# Binder variants against a Bacteroidota restriction endonuclease

The target is a restriction endonuclease from Bacteroidota, or possibly one domain of it.

Target sequence: MTYRVSVSVLEKFRRFREGLTQWDTEEALLDAITGKFIGNDKTQIGGAFHKIIEKYNRDFVSGELFTDGIYFSQDQAQVAVNYRNEHKKMIKEVPILKKYDAGKIIIQVSARADGVEGLCIRDAKTKFSPPSPTEYYNSYQWRFYLDMFQVPVFAYDLFEVVNYTGIYNNRLPGVTFAPYEPFECLAYDHLSDDVHQLVRDFAEFIQIKNYIHLLKQVA

Starting minibinder: MKIEFEEGKYFTEEQIEKFIELAKEFQSGKIDYDDVEKELKKSSSDRAMVRAAFALANIKLYRQ

Modelled complex:
């Protein structure tokens, strides 16, 4: 039996098992597994900014760019446009699937890379506080991408959302998007073993808890 | 390595080799990504699938 699980869910499992925060609970993991994610204003803003990177829209109306319920000022949108222009050779929105043998079951891990540029997987992220390199380095997200694509470098392209106080009339008054130098995560010996072990641990958890019925079965 | 986009659907080595020549032109700067997208649209396969095949061809070419 083969079951499909996203990289996001596997990273949620890692966080849950490590007990990183009070919000990394079993319930939060089950919500991710079942697709019961409820976004907030920050996830909306991040998604909207990312859409400018992906599909650059030139339709400014009265000096604003509207997408996903957010009006970006020209200065705000220009940050995403600059990133797109700096990465003209980046192949965007690349799906990938990989089967991992977890013993009694096979886990087909699914992901969609923001960008593939040369031998680097790039992921653009908005952050509403100064980013912490340790937080990103400890994530398994980049490890899965490196294992799935068989490339040596993953880069987080981080954009701090500065002066955020809320969404007002679908706008972000006073907000600037501050780009950081890329945070690179490199392949290492045993990377594939680490990724595979997390998948086996997840499969064991699912089986012990009798949660297999929550997963999408692949024929 | 196989890339799977739907149940049981994979790109063959032949399909990847088809995109290698396009990737050579792209990497050299002879064509841009808009030119690549035009060539990818000629395929009857799903857009996401052919984009992934081209990405793999690009990676394979960089590795040699």

All structures and binding outcomes described here were computed, not measured.

## 1. E7Q

With E7Q applied, predicted binding to the target was maintained. E7, in a binder loop, had only grazed the target's last residues, V218 and A219, and the uncharged Q7 made no lasting contact. Elsewhere, binder R63 lost its hydrogen bond to the backbone of target F149 and its packing against Q150, at no apparent cost. The starting design remained the baseline.

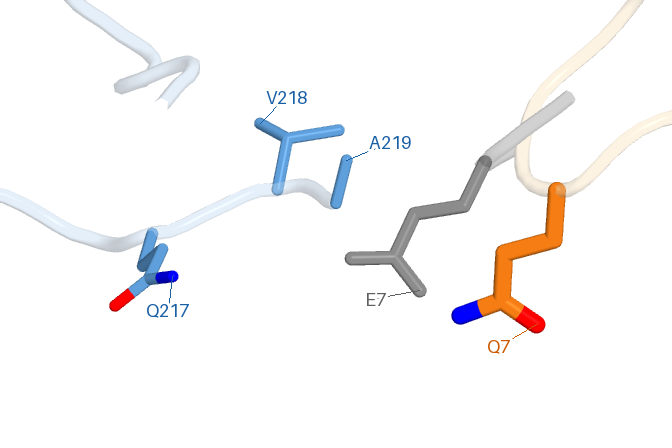
E7Q near target Q217, V218 and A219, with the old side chain in gray, the new one in orange and target residues in blue. In every panel, a dashed line is a polar contact in that particular model; only those that persist from model to model count as bonds in the text.

## 2. A48Q

A48Q was evaluated for its effect on binding, and the predicted call was neutral. In the binder's third helix, A48 had brushed target P95. The longer glutamine settled against that proline, while binder R63 let go of the target's F149 backbone. Fuller contact with P95 was evidently not enough for a gain, and the swap was not kept.

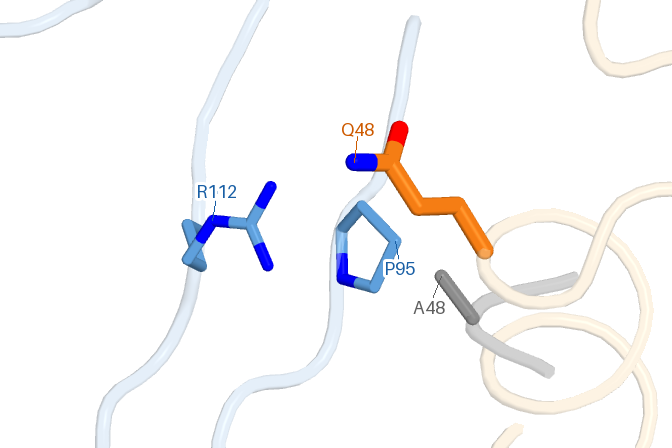
A48Q beside target P95 and R112.

## 3. K2S, E4Q and F54Q

According to the prediction, K2S, E4Q and F54Q together made the binder worse at holding the target. No reliable bound arrangement emerged for this variant. Binder loop residues K2 and E4 had made no lasting target contact, whereas F54, in the third helix, had rested against target I91. Putting a polar amide where a ring met a hydrophobic side chain is the likeliest cause, although the swaps were not tested separately. All were discarded.

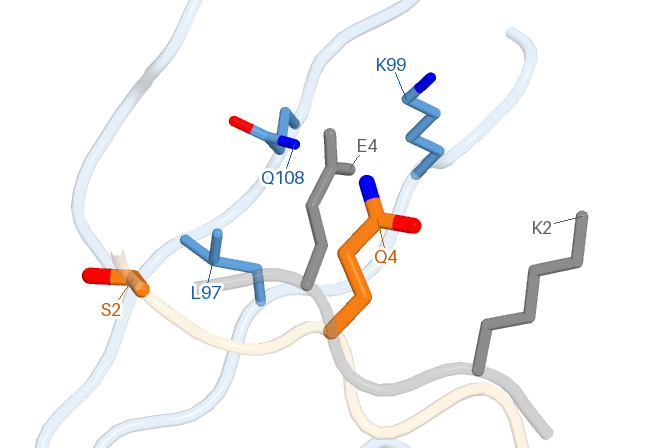
E4Q and K2S with target L97, K99 and Q108.

## 4. F5V

The computed verdict on F5V was unchanged binding. The ring of binder loop residue F5 had lain against target P95; the smaller valine left it and only skimmed L97. The ring's contact therefore seemed dispensable, and the baseline stayed as it was.

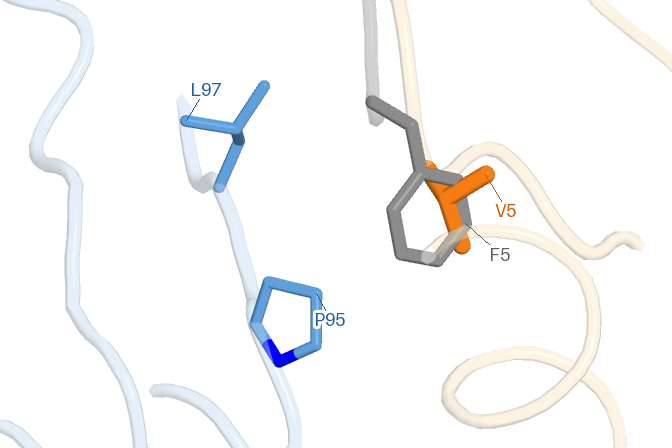
F5V near target P95 and L97.

## 5. I3V, F26Y and R63F

With I3V, F26Y and R63F applied, binding was predicted to hold level. Binder position 3 made no lasting contact either way. In the first helix, F26 had leaned on target K89 and hydrogen-bonded to it through its own backbone. Y26 kept the packing but used its hydroxyl to bond to K89's backbone, and binder Q27 lost its backbone bond to K89.

In the third helix, F63 traded arginine's hydrogen bonds to the target's F149 and Q150 backbones for packing against L119, while binder L56 came against F149. These gains and losses may have cancelled. No swap was carried forward.

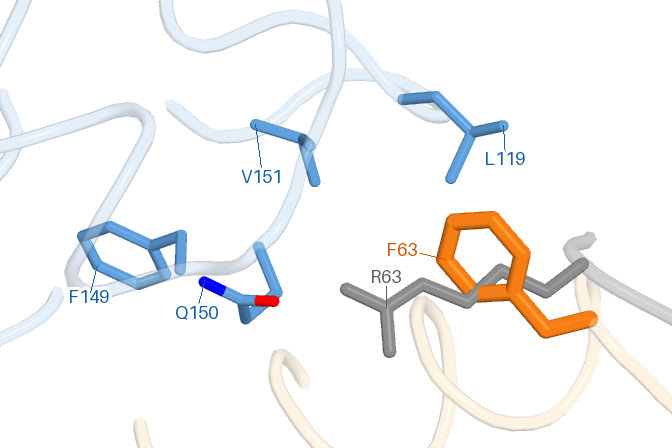
R63F among target L119, F149, Q150 and V151.

## 6. E4D

E4D was assessed next, and its predicted effect on binding was neutral. The swap shortened an acidic side chain in a binder loop, and neither version engaged the target steadily. Binder Q27 lost its backbone bond to target K89, and R63 lost its bond to F149 and its packing on Q150, suggesting that these contacts mattered little. The baseline was unchanged.

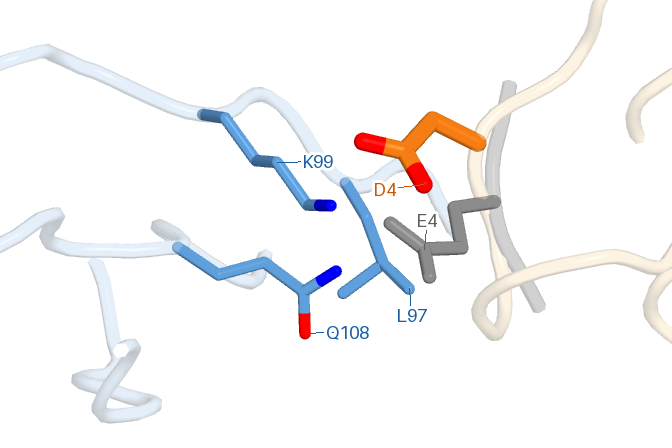
E4D with target L97, K99 and Q108.

## 7. R51M

According to the prediction, R51M made the binder better at holding the target. R51, in the third helix, had hydrogen-bonded to the backbone of target E93, but it also placed a positive charge close to target R112. Neutral methionine lightly touched target I91, K92, V94 and P95. Relief from charge repulsion plausibly outweighed the lost bond.

Other contacts shifted too. The side chains of binder Q27 and Y33 gained hydrogen bonds to the target backbone at K89 and K92, respectively. Binder F26 and R63 lost their bonds to K89 and F149, and A52 eased off P95. This variant became the baseline.

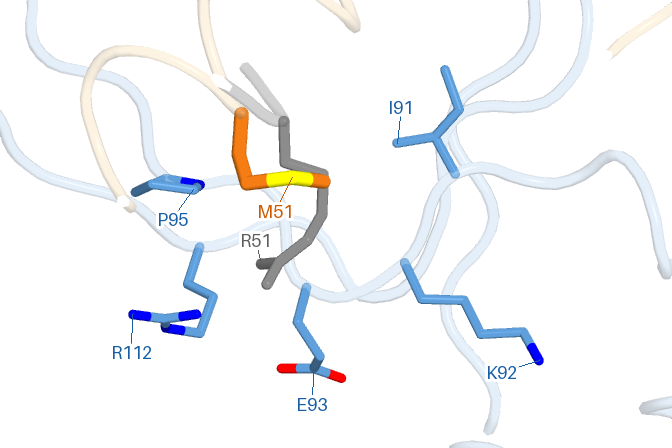
R51M with target I91, K92, E93, P95 and R112.

## 8. M51T

The predicted verdict on M51T was no change in binding. Threonine replaced methionine's scattered light touches with packing against target V94. Binder F26 regained its backbone bond to K89 and reached I91, and A52 sat against P95, while the bonds from Q27 and Y33 disappeared. That such different neutral residues served equally well supports the idea that removing arginine's charge was what had helped. The baseline kept M51.

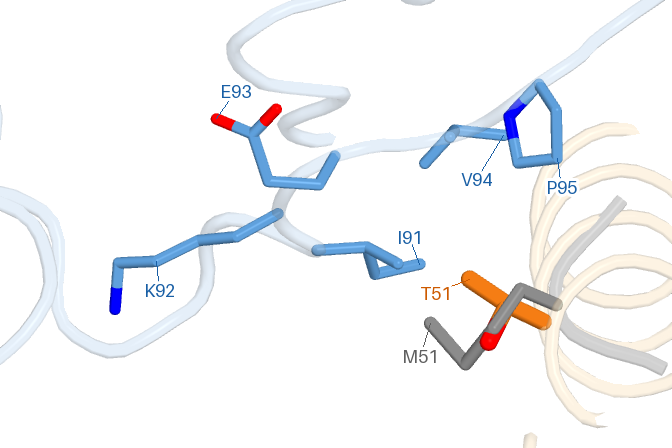
M51T beside target residues I91 through P95.

## 9. Y33F

With Y33F applied, binding was expected to stay about the same. Y33, in the binder's second helix, had packed against target I91 and hydrogen-bonded to the backbone of K92. Phenylalanine, lacking the hydroxyl, kept only the packing, so that bond appeared to add little. The baseline retained tyrosine.

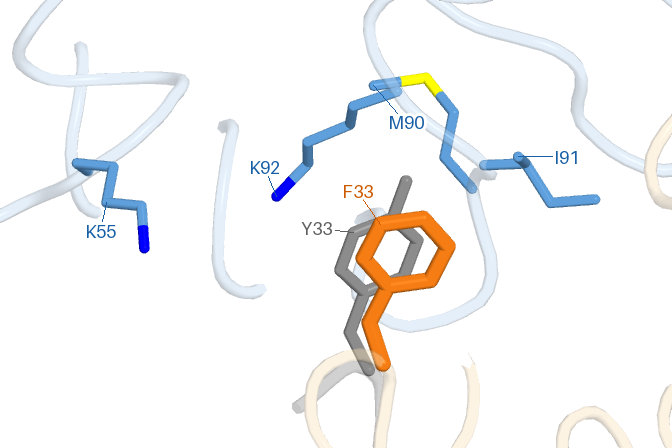
Y33F with target K55, M90, I91 and K92.

## 10. Y33K

Y33K was evaluated at the same position, and the predicted call was strongly unfavorable. The binder could no longer be placed on the target with confidence. Since phenylalanine had managed without the hydrogen bond to target K92, losing the ring against I91 is the more likely explanation. A flexible, charged lysine is a poor cover for a hydrophobic side chain, and the swap was dropped.

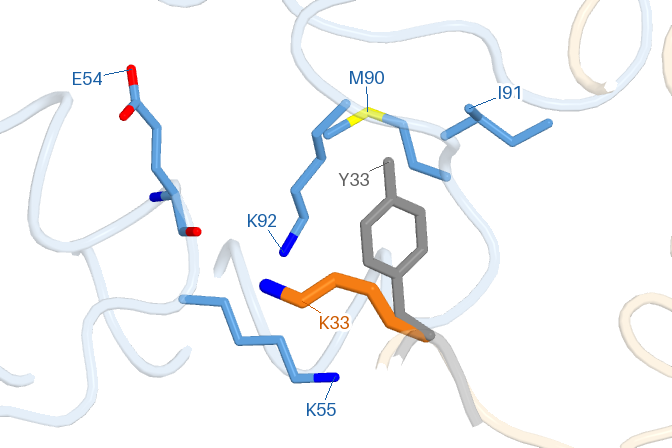
Y33K laid onto the earlier design's pose, with target E54, K55, M90, I91 and K92.

## 11. G8Q, A48D and M51T

According to the prediction, G8Q, A48D and M51T together improved the binder's hold on the target. Binder loop position 8 had no lasting contact before or after. D48 kept alanine's packing against target P95 and added a salt bridge to R112, while T51 again rested on V94. Binder F26 and I31 gained backbone bonds to target K89, F26 reached I91, and the bonds from Q27 and Y33 were lost.

The salt bridge is an attractive explanation, because M51T alone had been neutral and so, earlier, had an uncharged glutamine at 48. However, no variant isolated A48D or G8Q. All three swaps entered the baseline.

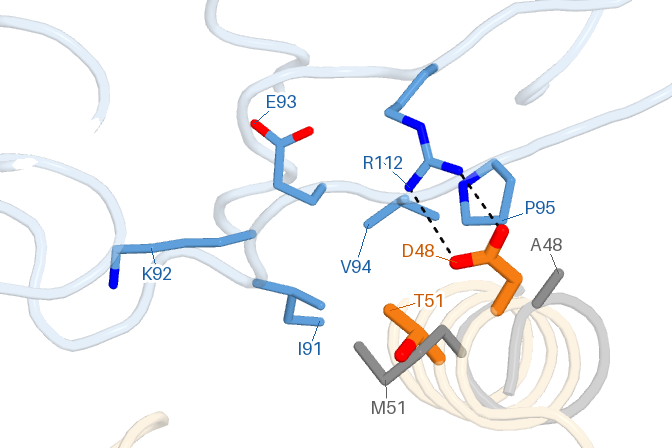
M51T and A48D with target I91 through P95 and R112.

## 12. A52V

The computed verdict on A52V was essentially unchanged binding. In the third helix, A52 had contacted target P95. Valine extended that contact to V94 and I96, and binder T51 also met P95. There was room for the larger hydrophobic side chain but no evident reward, so alanine stayed.

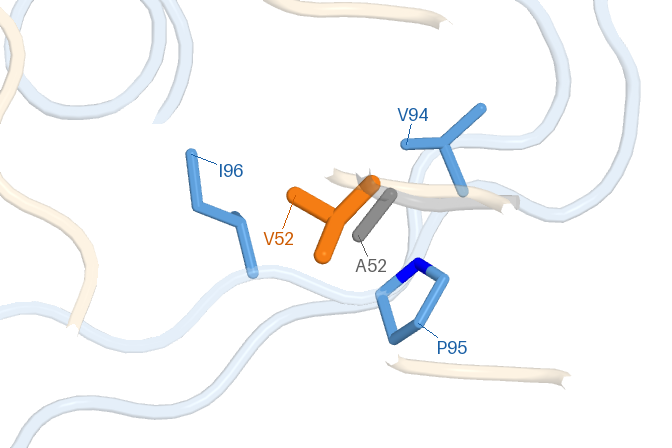
A52V against target V94, P95 and I96.

## 13. R63K

With R63K applied, modelled binding was preserved. Near the end of the third helix, lysine kept arginine's hydrogen bond to the backbone of target Q150 and added packing against L119. Both side chains are long hydrogen-bond donors, which may explain why they were interchangeable. The baseline kept R63.

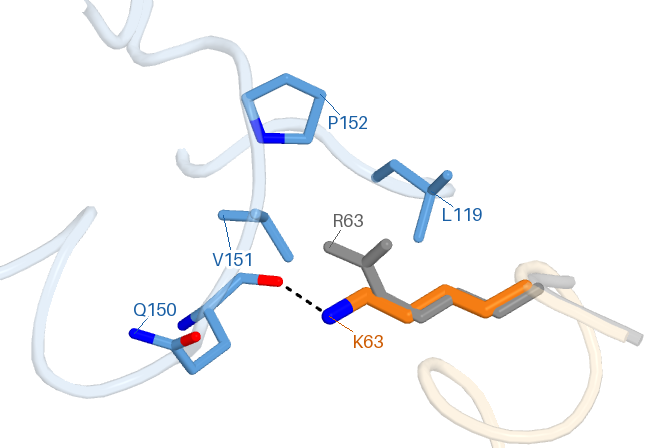
R63K with target L119, Q150, V151 and P152.

## 14. K9N

K9N was examined for its effect on binding, and the predicted call was favorable. Neither lysine nor asparagine at this binder loop position made lasting contact with the target, so the contacts do not explain the result. An effect on loop shape or overall charge is possible but speculative. The swap joined the baseline.

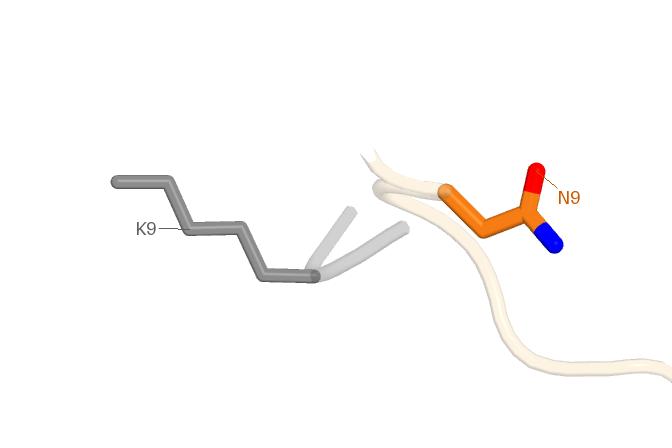
K9N, with the old binder laid onto the new pose and no target residue close enough to be drawn.

## 15. F26I

According to the prediction, F26I made the binder far worse at holding the target. F26 had packed against target K89 and I91 and made a backbone hydrogen bond to K89. Isoleucine kept only the K89 packing. Binder I31 also lost its backbone bond to K89, and I59 slipped off target L119.

Tyrosine had been tolerated here in a combined variant, which suggests that the position needs an aromatic ring's size and shape, and that hydrophobicity alone falls short. The swap was rejected.

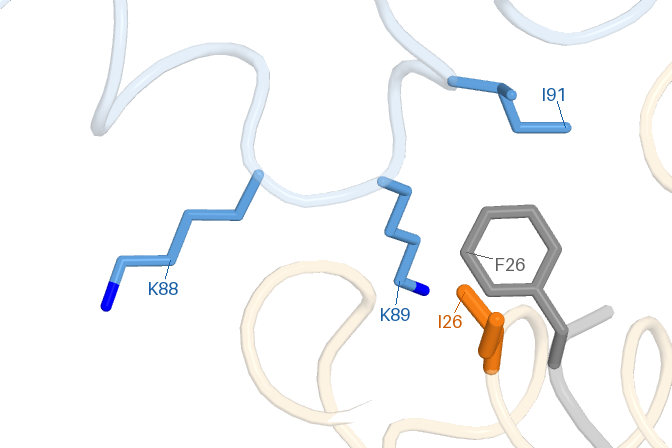
F26I with target K88, K89 and I91.

## 16. F5V

The predicted verdict on F5V, tried again on the newer baseline, was unchanged binding. Binder F5 by now had no lasting target contact, and valine once more just grazed target L97. With little to lose or gain at this loop position, the baseline stood.

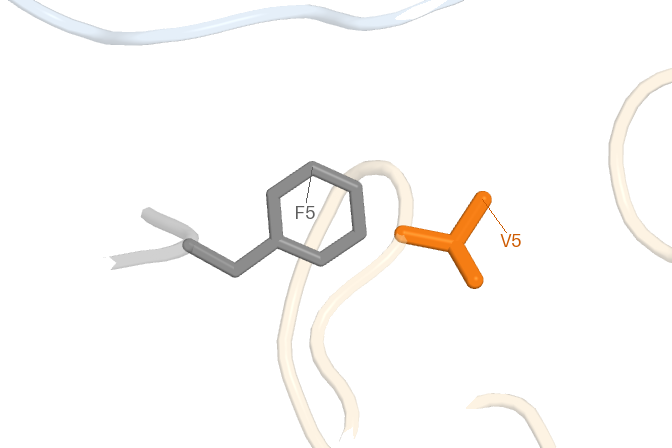
F5V, with the old binder laid onto the new pose and no target residue near enough to be drawn.

## 17. R63K

With R63K applied to the baseline that now carried N9, predicted binding was maintained. R63 had bonded to the backbones of target F149 and Q150 and packed against Q150. Lysine kept only the Q150 bond, while binder I59 gained contact with F149. Arginine's extra interactions again seemed optional, and the swap was not adopted.

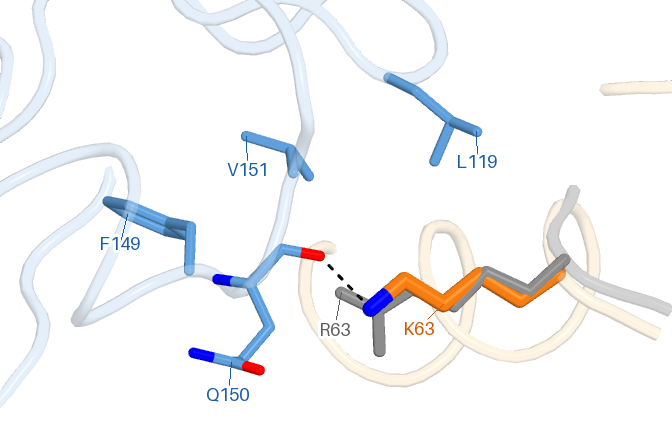
R63K among target L119, F149, Q150 and V151.

## The final design

The best design was variant 14, which differed from the start by G8Q, K9N, A48D and R51T. Its predicted binding was far better than the starting design's, and its interface was modelled with confidence.

Final sequence: MKIEFEEQNYFTEEQIEKFIELAKEFQSGKIDYDDVEKELKKSSSDRDMVTAAFALANIKLYRQ

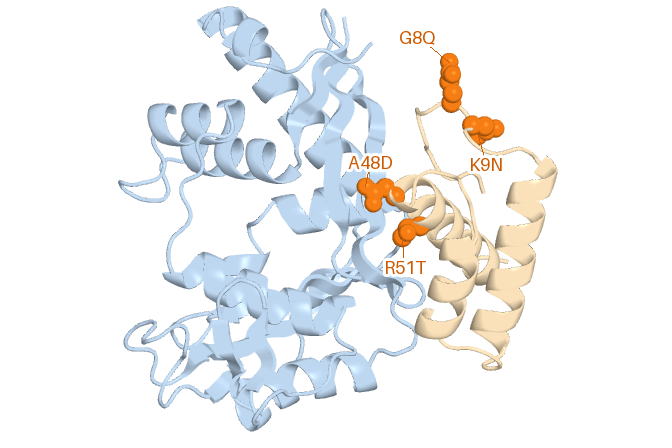
The whole final complex, with the target in pale blue, the binder in pale orange and side chains that differ from the start as orange spheres.

## What this target wants from a binder

The predictions favor a hydrophobic surround for target I91, supplied by binder F26, Y33, F54 and A55, with N58 alongside. Positions 26 and 33 appear to need aromatic rings, either phenylalanine or tyrosine. F54 is also worth keeping, though the evidence comes from a combined variant. Nearby, the backbones of binder F26 and I31 bond to target K89, the backbone of Y33 bonds to K88, and D34 pairs with R84.

Around target V94, P95 and R112, the predictions favor a neutral residue at binder position 51, such as methionine or threonine, and probably aspartate at 48. Alanine suffices at 52. Further along, binder I59 and Y62 cover the patch around target L119, although neither was varied, and position 63 accepts arginine or lysine. The favored design also carries Q8 and N9, for reasons the contacts do not reveal.

The changes to avoid, on these predictions, are a positive charge at binder position 51 beside target R112, and replacing the rings around I91 with polar, charged or smaller branched side chains.